# Binder design against a RelE/ParE family toxin

The target was a type II toxin-antitoxin system RelE/ParE family toxin from Aurantimicrobium.

Target sequence: MTTTIPWIFYVSEVGRPVVQREIEKLKLDRYELVVFERVLLRLEAQDSTWHDSTYLGREIWEARIRLINRQVRVLYSMELEERIHLALLAAVKKTQKVPQQWITLALARRSSWRSRMDERD

Starting minibinder: DKEVDKLLKQAEKASKKYQESGSVKDVKKLIKILEKLLKLDPKNREAQSLLFYAQNQLKKHEEEEEKKKKKQ

The two are predicted to dock like this:
């Protein structure tokens, strides 16, 4: 039995679609976009391989999109009560390790998002 | 809680080991740690997300094993 957990992309407190803009700035070609979408769809469907994602600690995960000439990462959290993958940051990885600055930004964005969800109650 | 924090560190290490191996043994170890943690702190979000992931990974391994048996 497969549980589908869809993607929501973080927007700022003023509604700016900052993660969608980060993805747009990658300038993925058609082939790269197919690969990118396939990884996200596998994660949605709980059909990912152990290569598709890594746990980074502090409730932050990394989706690993391996393109022919570059490595793309989407940092995300699993918000199980809302039943979503919350995409918090998208970037090209140029080093072996995920930069601490990316994790710091993802944590700040998640905190902002969760605060807004708590306030809606 | 010091025991919950200890188990969480163990779960993070087990998750990293599973990332390196992809093996059923390693994901089962991760699951056991997380089940113990959630018994002590049932609302731990980090453990809940890790357990959800690990259980789905194990399910995928079991489905692959079923397919191997049907090919005989």
């Amino acid at each position: 039995m497969t549980t589908t957990i869809p993607w929501i992309f973080y927007v700022s407190e003023v509604g700016r679609p900052v993660v969608q803009r980060e993805i747009e700035k990658l300038k993925l070609d058609r082939y790269e976009l197919v690969v990118f979408e396939r990884v996200l769809l596998r994660l949605e469907a709980q059909d990912s391989t152990w290569h598709d994602s890594t746990y980074l600690g502090r409730e932050i995960w990394e989706a690993r999109i391996r393109l022919i000439n570059r490595q793309v990462r989407v940092l995300y959290s699993m918000e199980l009560e809302e039943r979503i993958h919350l995409a918090l940051l998208a970037a090209v990885k140029k080093t072996q390790k995920v930069p601490q600055q990316w994790i710091t930004l993802a944590l700040a964005r998640r905190s902002s998002w969760r605060s807004r969800m708590d306030e809606r109650d | 809680d010091k025991e919950v924090d200890k188990l969480l560190k163990q779960a993070e290490k087990a998750s990293k080991k599973y990332q390196e191996s992809g093996s059923v043994k390693d994901v089962k170890k991760l699951i056991k740690i997380l089940e113990k943690l959630l018994k002590l702190d049932p609302k731990n979000r980090e453990a809940q997300s890790l357990l959800f992931y690990a259980q789905n990974q194990l399910k995928k391994h079991e489905e692959e094993e079923e397919k191997k048996k049907k090919k005989q």

All structures and binding outcomes here were predicted by computer, and none was measured experimentally.

## Candidate 1: Tyr18→Arg/Gln19→Ser/Glu46→Ala

In the binder's first helix, Tyr18 rested on target Trp50 and Gln19 hydrogen-bonded to target Thr54. In its third, Glu46 hydrogen-bonded to target Tyr55 and lay against target Glu59. Replacing all three was computed to be highly unfavorable. No reliable binding pose emerged, and no one change could be blamed. The starting sequence remained the working design.

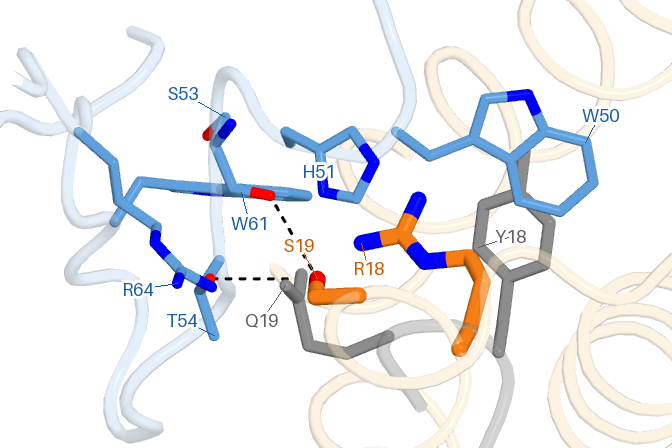
Gln19→Ser and Tyr18→Arg near target Trp50, Thr54 and Arg64, with old side chains gray, new ones orange and target residues blue. Here and below, any dashes link polar atoms that lie close in one sampled model; a bond that most other predictions lack is treated as absent in the text.

## Candidate 2: Lys60→Arg

Lys60, in the third helix, lay along the target's Asp47–Thr49 loop, making a salt bridge and a backbone hydrogen bond with Asp47. Arginine was computed to be neutral and was not adopted. It preserved both bonds, suggesting that either long, positive side chain suited this site.

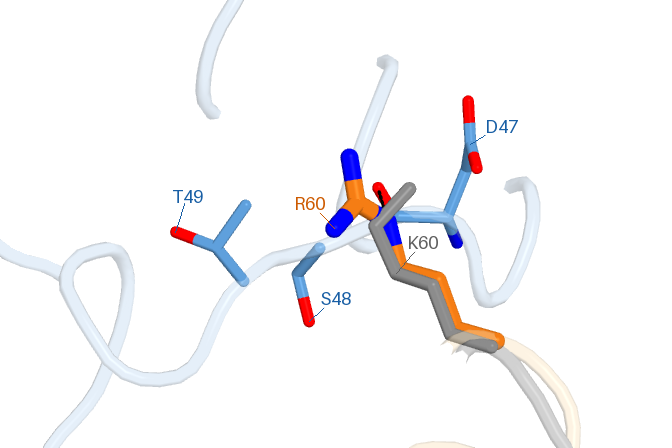
Lys60→Arg beside target Asp47, Ser48 and Thr49.

## Candidate 3: Asn56→Leu

One helical turn earlier, Asn56 hydrogen-bonded to target Gln46. Leucine was inferior by the score and was dropped. It still touched that glutamine but could not bond to it, and binder Gln57 also lost its hydrogen bond to the side chain of target Ser48. These polar losses probably explained the decline.

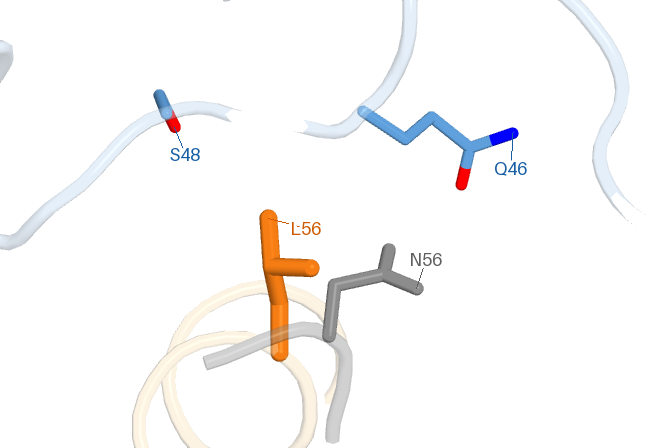
Asn56→Leu with target Gln46 and Ser48.

## Candidate 4: Gln19→Ala/Gly22→Met/Lys60→Arg

Binder Gln19 bonded to target Thr54, Gly22 in a binder loop grazed target Trp50, and Lys60 paired with target Asp47. The combination was far inferior by the score, gave no dependable pose and was discarded. Since Arg60 alone had been tolerated, suspicion fell on the other two changes, which could not be separated.

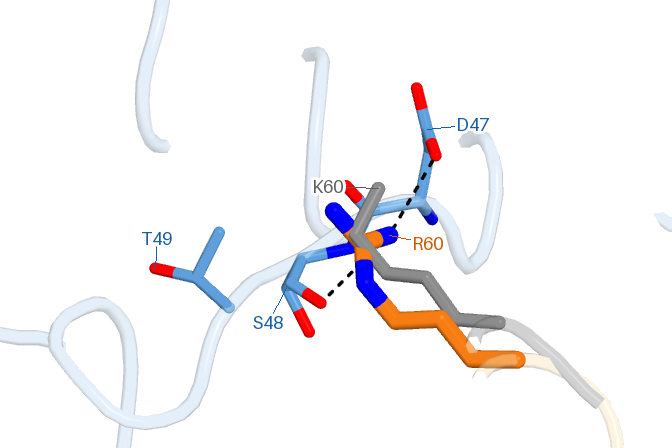
Lys60→Arg next to target Asp47, Ser48 and Thr49.

## Candidate 5: Glu46→Tyr

Binder Glu46 sat against target Tyr55 and Glu59, hydrogen-bonding to the tyrosine. This single change was computed to be strongly unfavorable and was rejected. The model could no longer place the binder with confidence, perhaps because a bulky ring could not fill the role of a carboxylate.

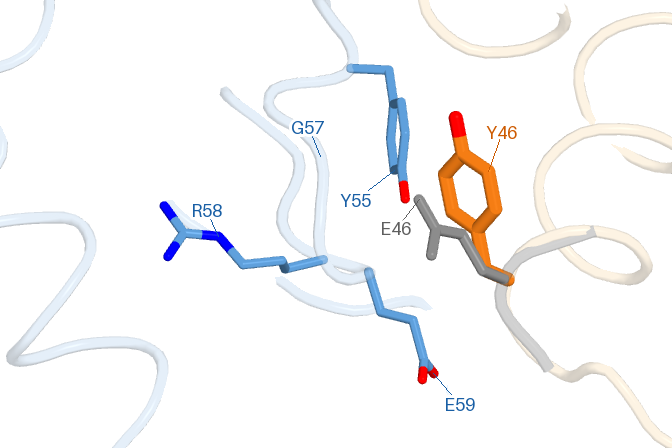
Glu46→Tyr, overlaid on the earlier design's pose, with target Tyr55, Gly57, Arg58 and Glu59.

## Candidate 6: Ser21→Val/Glu46→Met/Leu50→Phe

Binder Ser21 only brushed target Trp50, Glu46 bonded to target Tyr55, and Leu50 nestled against target Tyr55 and Trp61. By the score, the candidate was much inferior, so the working design stood. The pose was again uncertain. Losing the carboxylate at position 46 was a plausible cause, though not an isolated one.

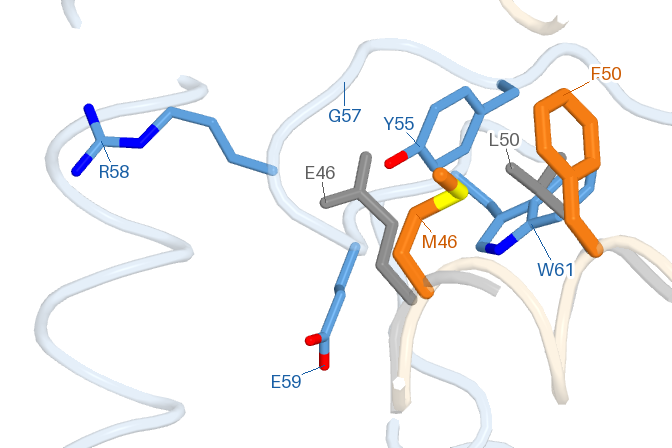
Glu46→Met and Leu50→Phe near target Tyr55, Glu59 and Trp61.

## Candidate 7: Ser21→Asp

Ser21, in the first helix, had only glancing contact with target Trp50. Aspartate left the score essentially unchanged and was not kept. It stayed just as peripheral, which probably explained why the added charge mattered little.

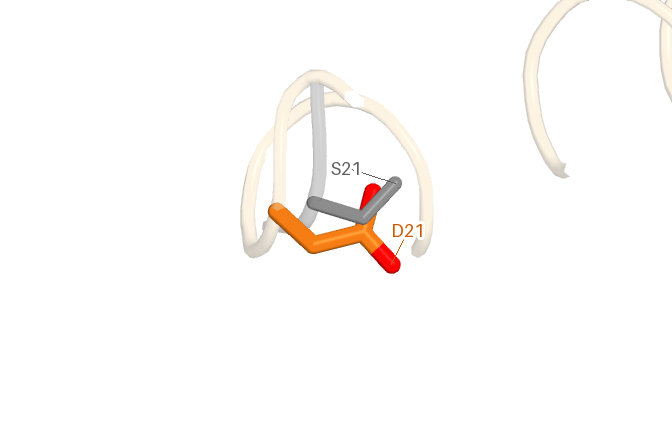
Ser21→Asp, with no target residue close enough to draw.

## Candidate 8: Glu20→Lys/Glu46→Asp/Leu50→Phe

Binder Glu20 skimmed target Trp50, while Glu46 and Leu50 both met target Tyr55, with Leu50 also reaching target Trp61. The set was computed to be unfavorable and was left behind. Lys20 made no lasting contact, Phe50 kept both aromatic partners, and Asp46 retained the bond to target Tyr55 while adding backbone bonds with target Glu59. The contacts did not explain the decline, but with an acid at position 46 the pose survived.

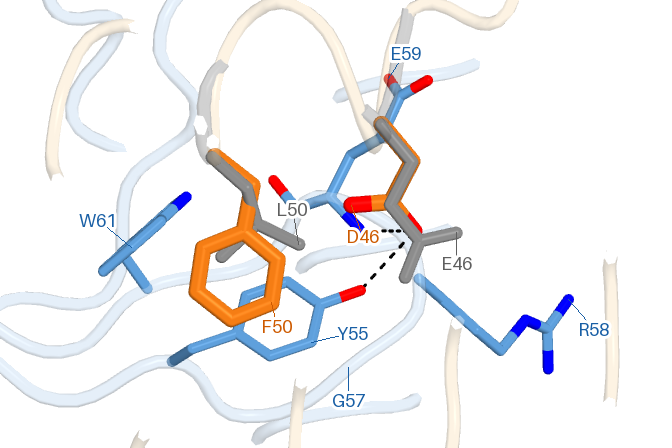
Glu46→Asp and Leu50→Phe with target Tyr55, Glu59 and Trp61.

## Candidate 9: Gln19→Lys

Binder Gln19 leaned on target Thr54 and hydrogen-bonded to it. Lysine proved inferior by the score and was set aside. It kept the contact without the bond and brought a positive charge close to target Arg64, so repulsion was a likely contributor.

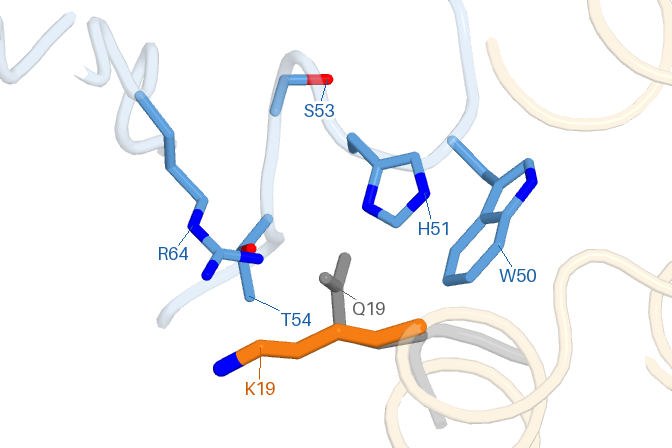
Gln19→Lys near target Thr54 and Arg64.

## Candidate 10: Phe52→Tyr

Phe52, in the third helix, lay against target Ile5, Gln46 and Leu80. Adding a hydroxyl was computed to be unfavorable, and phenylalanine stayed. Tyrosine gained a hydrogen bond to target Gln46 but lost target Ile5, and binder Asn56 packed less closely on that glutamine. The new bond apparently did not repay the lost packing.

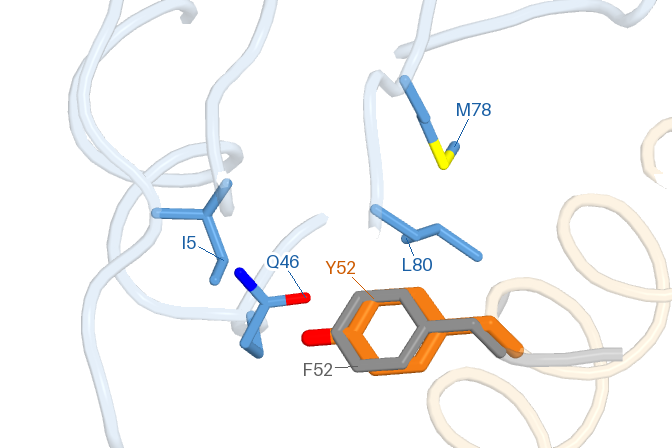
Phe52→Tyr among target Ile5, Gln46, Met78 and Leu80.

## Candidate 11: Glu46→Phe

This change replaced the binder glutamate that bonded to target Tyr55 and touched target Glu59. The result was far inferior by the score and was not retained. As with tyrosine, no trustworthy pose was found, reinforcing the inference that this site suited an acid better than a ring.

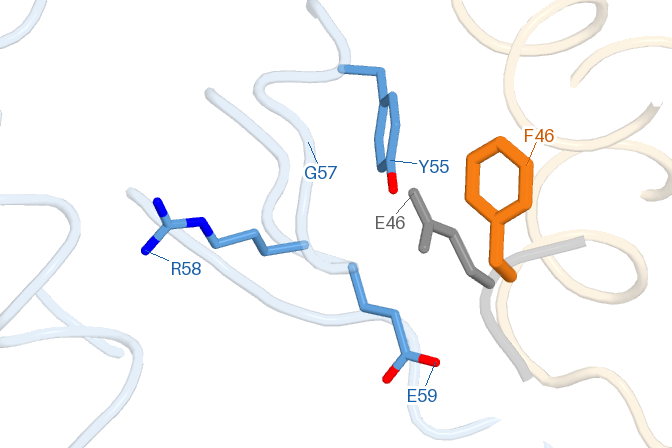
Glu46→Phe beside target Tyr55, Gly57, Arg58 and Glu59.

## Candidate 12: Arg45→Tyr

Arg45, in the third helix, rested on target Glu59, near the like charge of target Arg114. Tyrosine was computed to be very unfavorable and was rejected. It touched target Glu59 and Leu80 and bonded to the backbone of target Met78 and Leu80, while binder Ser49 lost contact with that methionine. Removing a positive charge beside a target glutamate may have outweighed the added bonds.

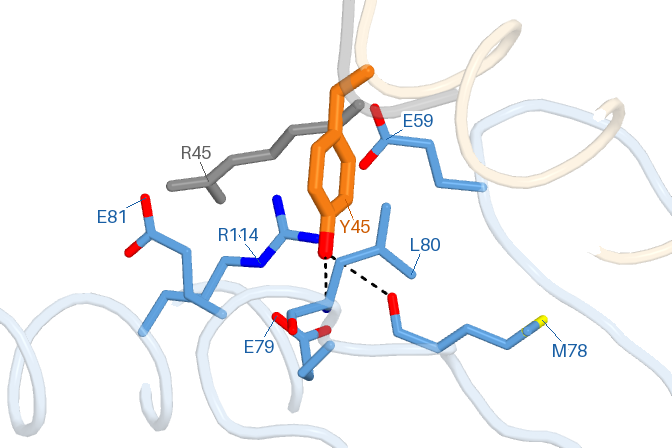
Arg45→Tyr with target Glu59, Met78, Leu80 and Arg114.

## Candidate 13: Arg45→Lys

The same binder arginine, lying on target Glu59 near target Arg114, was exchanged for lysine. This was computed to make little difference, so arginine remained. Lysine gave up the packing on the glutamate, suggesting that charge mattered more here than close fit.

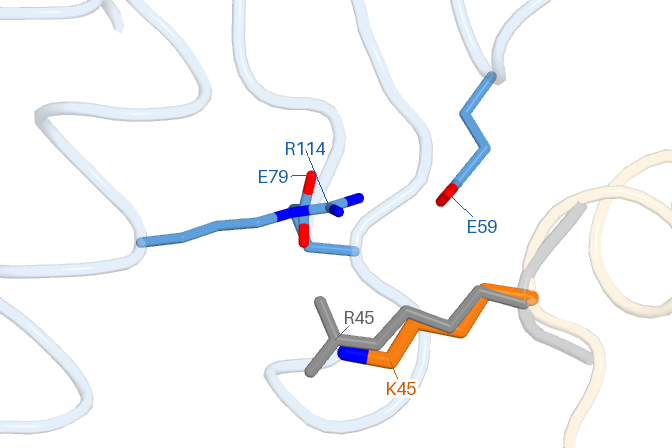
Arg45→Lys near target Glu59, Glu79 and Arg114.

## Candidate 14: Ser49→Gln

Ser49, in the third helix, touched only target Met78. Glutamine was computed to be favorable, and this candidate became the working design. The longer side chain hydrogen-bonded to target Glu59, Trp61 and the Met78 backbone, packing against all three and target Leu80. Binder Arg45 also gained a salt bridge to target Glu59, and binder Glu12 met target Tyr55. The amide probably reached polar partners too distant for serine.

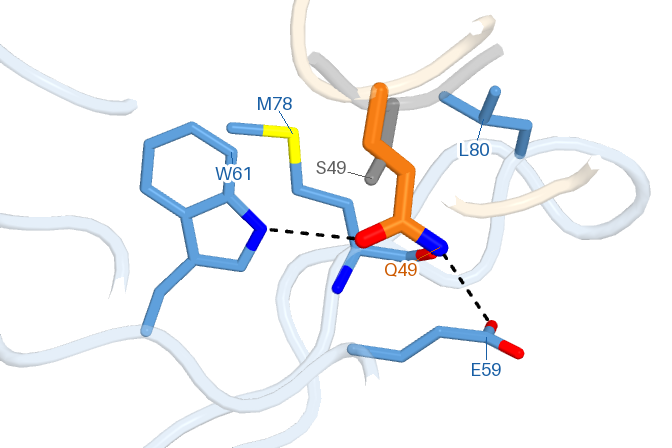
Ser49→Gln among target Glu59, Trp61, Met78 and Leu80.

## Candidate 15: Leu50→Ile/Tyr53→Ile/Gln57→His

In the new working design, Leu50 contacted target Tyr55 and Trp61, Tyr53 lay on target Trp61, and Gln57 hydrogen-bonded to target Ser48 and the Trp50 backbone. The triple change was markedly inferior by the score and was abandoned. Both isoleucines kept their aromatic partners, but His57 touched target Thr49 and Trp50 without bonding, and binder Gln49 lost packing on target Glu59 and Leu80. Any of these losses could have contributed.

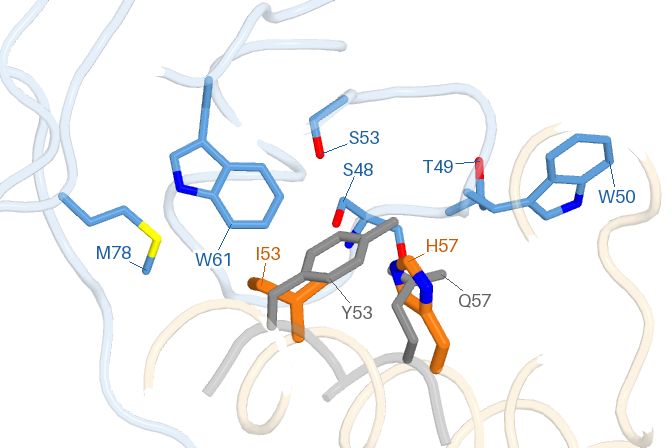
Gln57→His and Tyr53→Ile near target Ser48, Thr49, Trp50 and Trp61.

## Candidate 16: Gln19→Ser/Gln48→Arg/Leu50→Met

Binder Gln19 now bonded to target Thr54 and the Trp50 backbone, Gln48 grazed target Leu80, and Leu50 sat on target Tyr55 and Trp61. This candidate was superior by the score, and all three changes entered the working design. Ser19 gave up both bonds, Arg48 stayed peripheral, and Met50 kept leucine's partners. Binder Tyr53 gained a hydrogen bond to the backbone of target Ser53. Flexible methionine may have eased the fit, but no change could be credited individually. Ser19 had also appeared in candidate 1, so it was unlikely to explain that collapse alone.

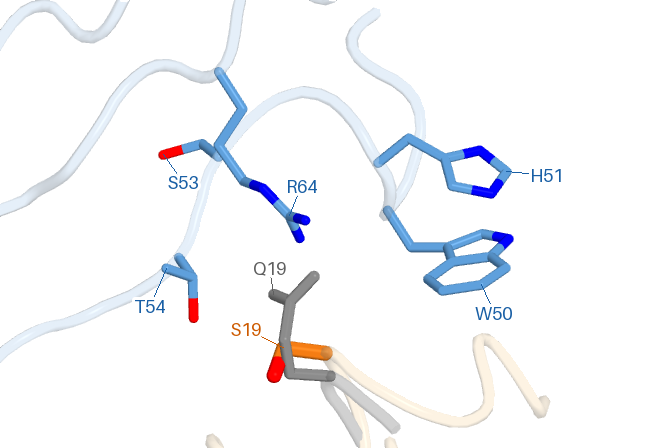
Gln19→Ser near target Trp50, Thr54 and Arg64.

## Candidate 17: Phe52→Met/Lys59→Glu/Lys60→Ala

Binder Phe52 contacted target Ile5 and Gln46, Lys59 brushed target Met1 and Thr2, and Lys60 made its salt bridge with target Asp47. Together the changes were computed to be unfavorable and were not carried forward. Met52 traded its partners for target Met78, while Glu59 and Ala60 had no stable target contacts. The lost salt bridge and aromatic packing were both plausible causes.

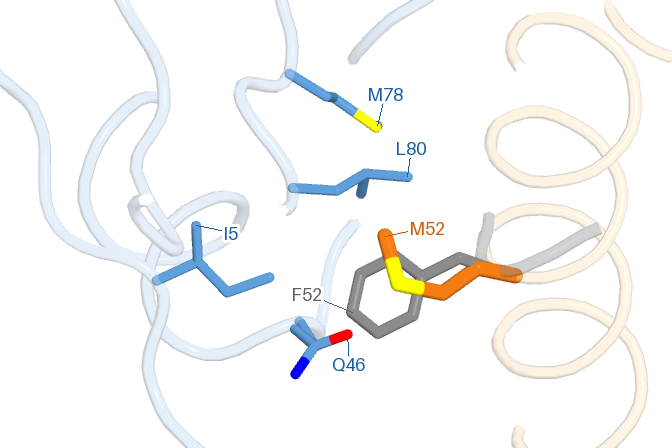
Phe52→Met with target Ile5, Gln46, Met78 and Leu80.

## The final design and what the target wants

Candidate 16 was the best overall, carrying Gln19→Ser/Gln48→Arg/Ser49→Gln/Leu50→Met. It was far superior to the start by the score, and its interface was predicted with confidence.

Final sequence: DKEVDKLLKQAEKASKKYSESGSVKDVKKLIKILEKLLKLDPKNREARQMLFYAQNQLKKHEEEEEKKKKKQ

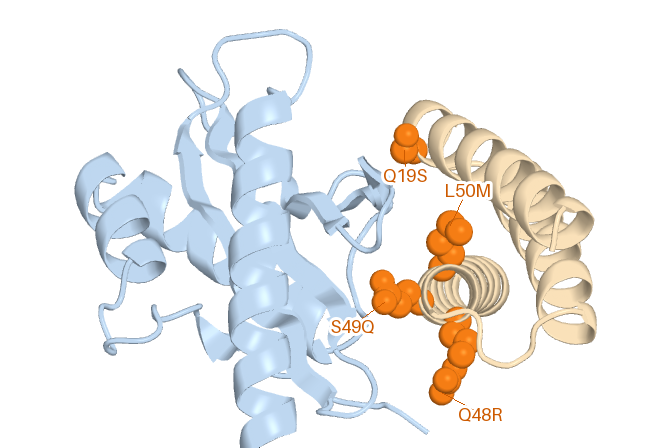
The final complex, with the target pale blue, the binder pale orange and side chains that differ from the start as orange spheres.

The binder's third helix carried most of the modelled interface. The predictions favored glutamate at binder position 46, bonded to target Tyr55, and glutamine at 49, reaching target Glu59, Trp61 and Met78. They favored positive side chains at 45, near target Glu59 and Glu79, and at 60, against target Asp47, with lysine and arginine about equal at each.

The best model also placed binder Met50 and Tyr53 on target Trp61, Phe52 on target Ile5, and the amides of Asn56 and Gln57 against target Gln46 and Ser48. From the first helix, Tyr18 covered target Trp50 and Glu12 touched target Tyr55. Of these binder positions, only 52 and 56 were tested singly.

The predictions argued against aromatic rings at binder position 46, tyrosine at 45 or 52, leucine at 56 and lysine at 19. Extra hydrogen bonds were not enough in themselves: the one single change predicted to improve binding added them while preserving the neighboring contacts.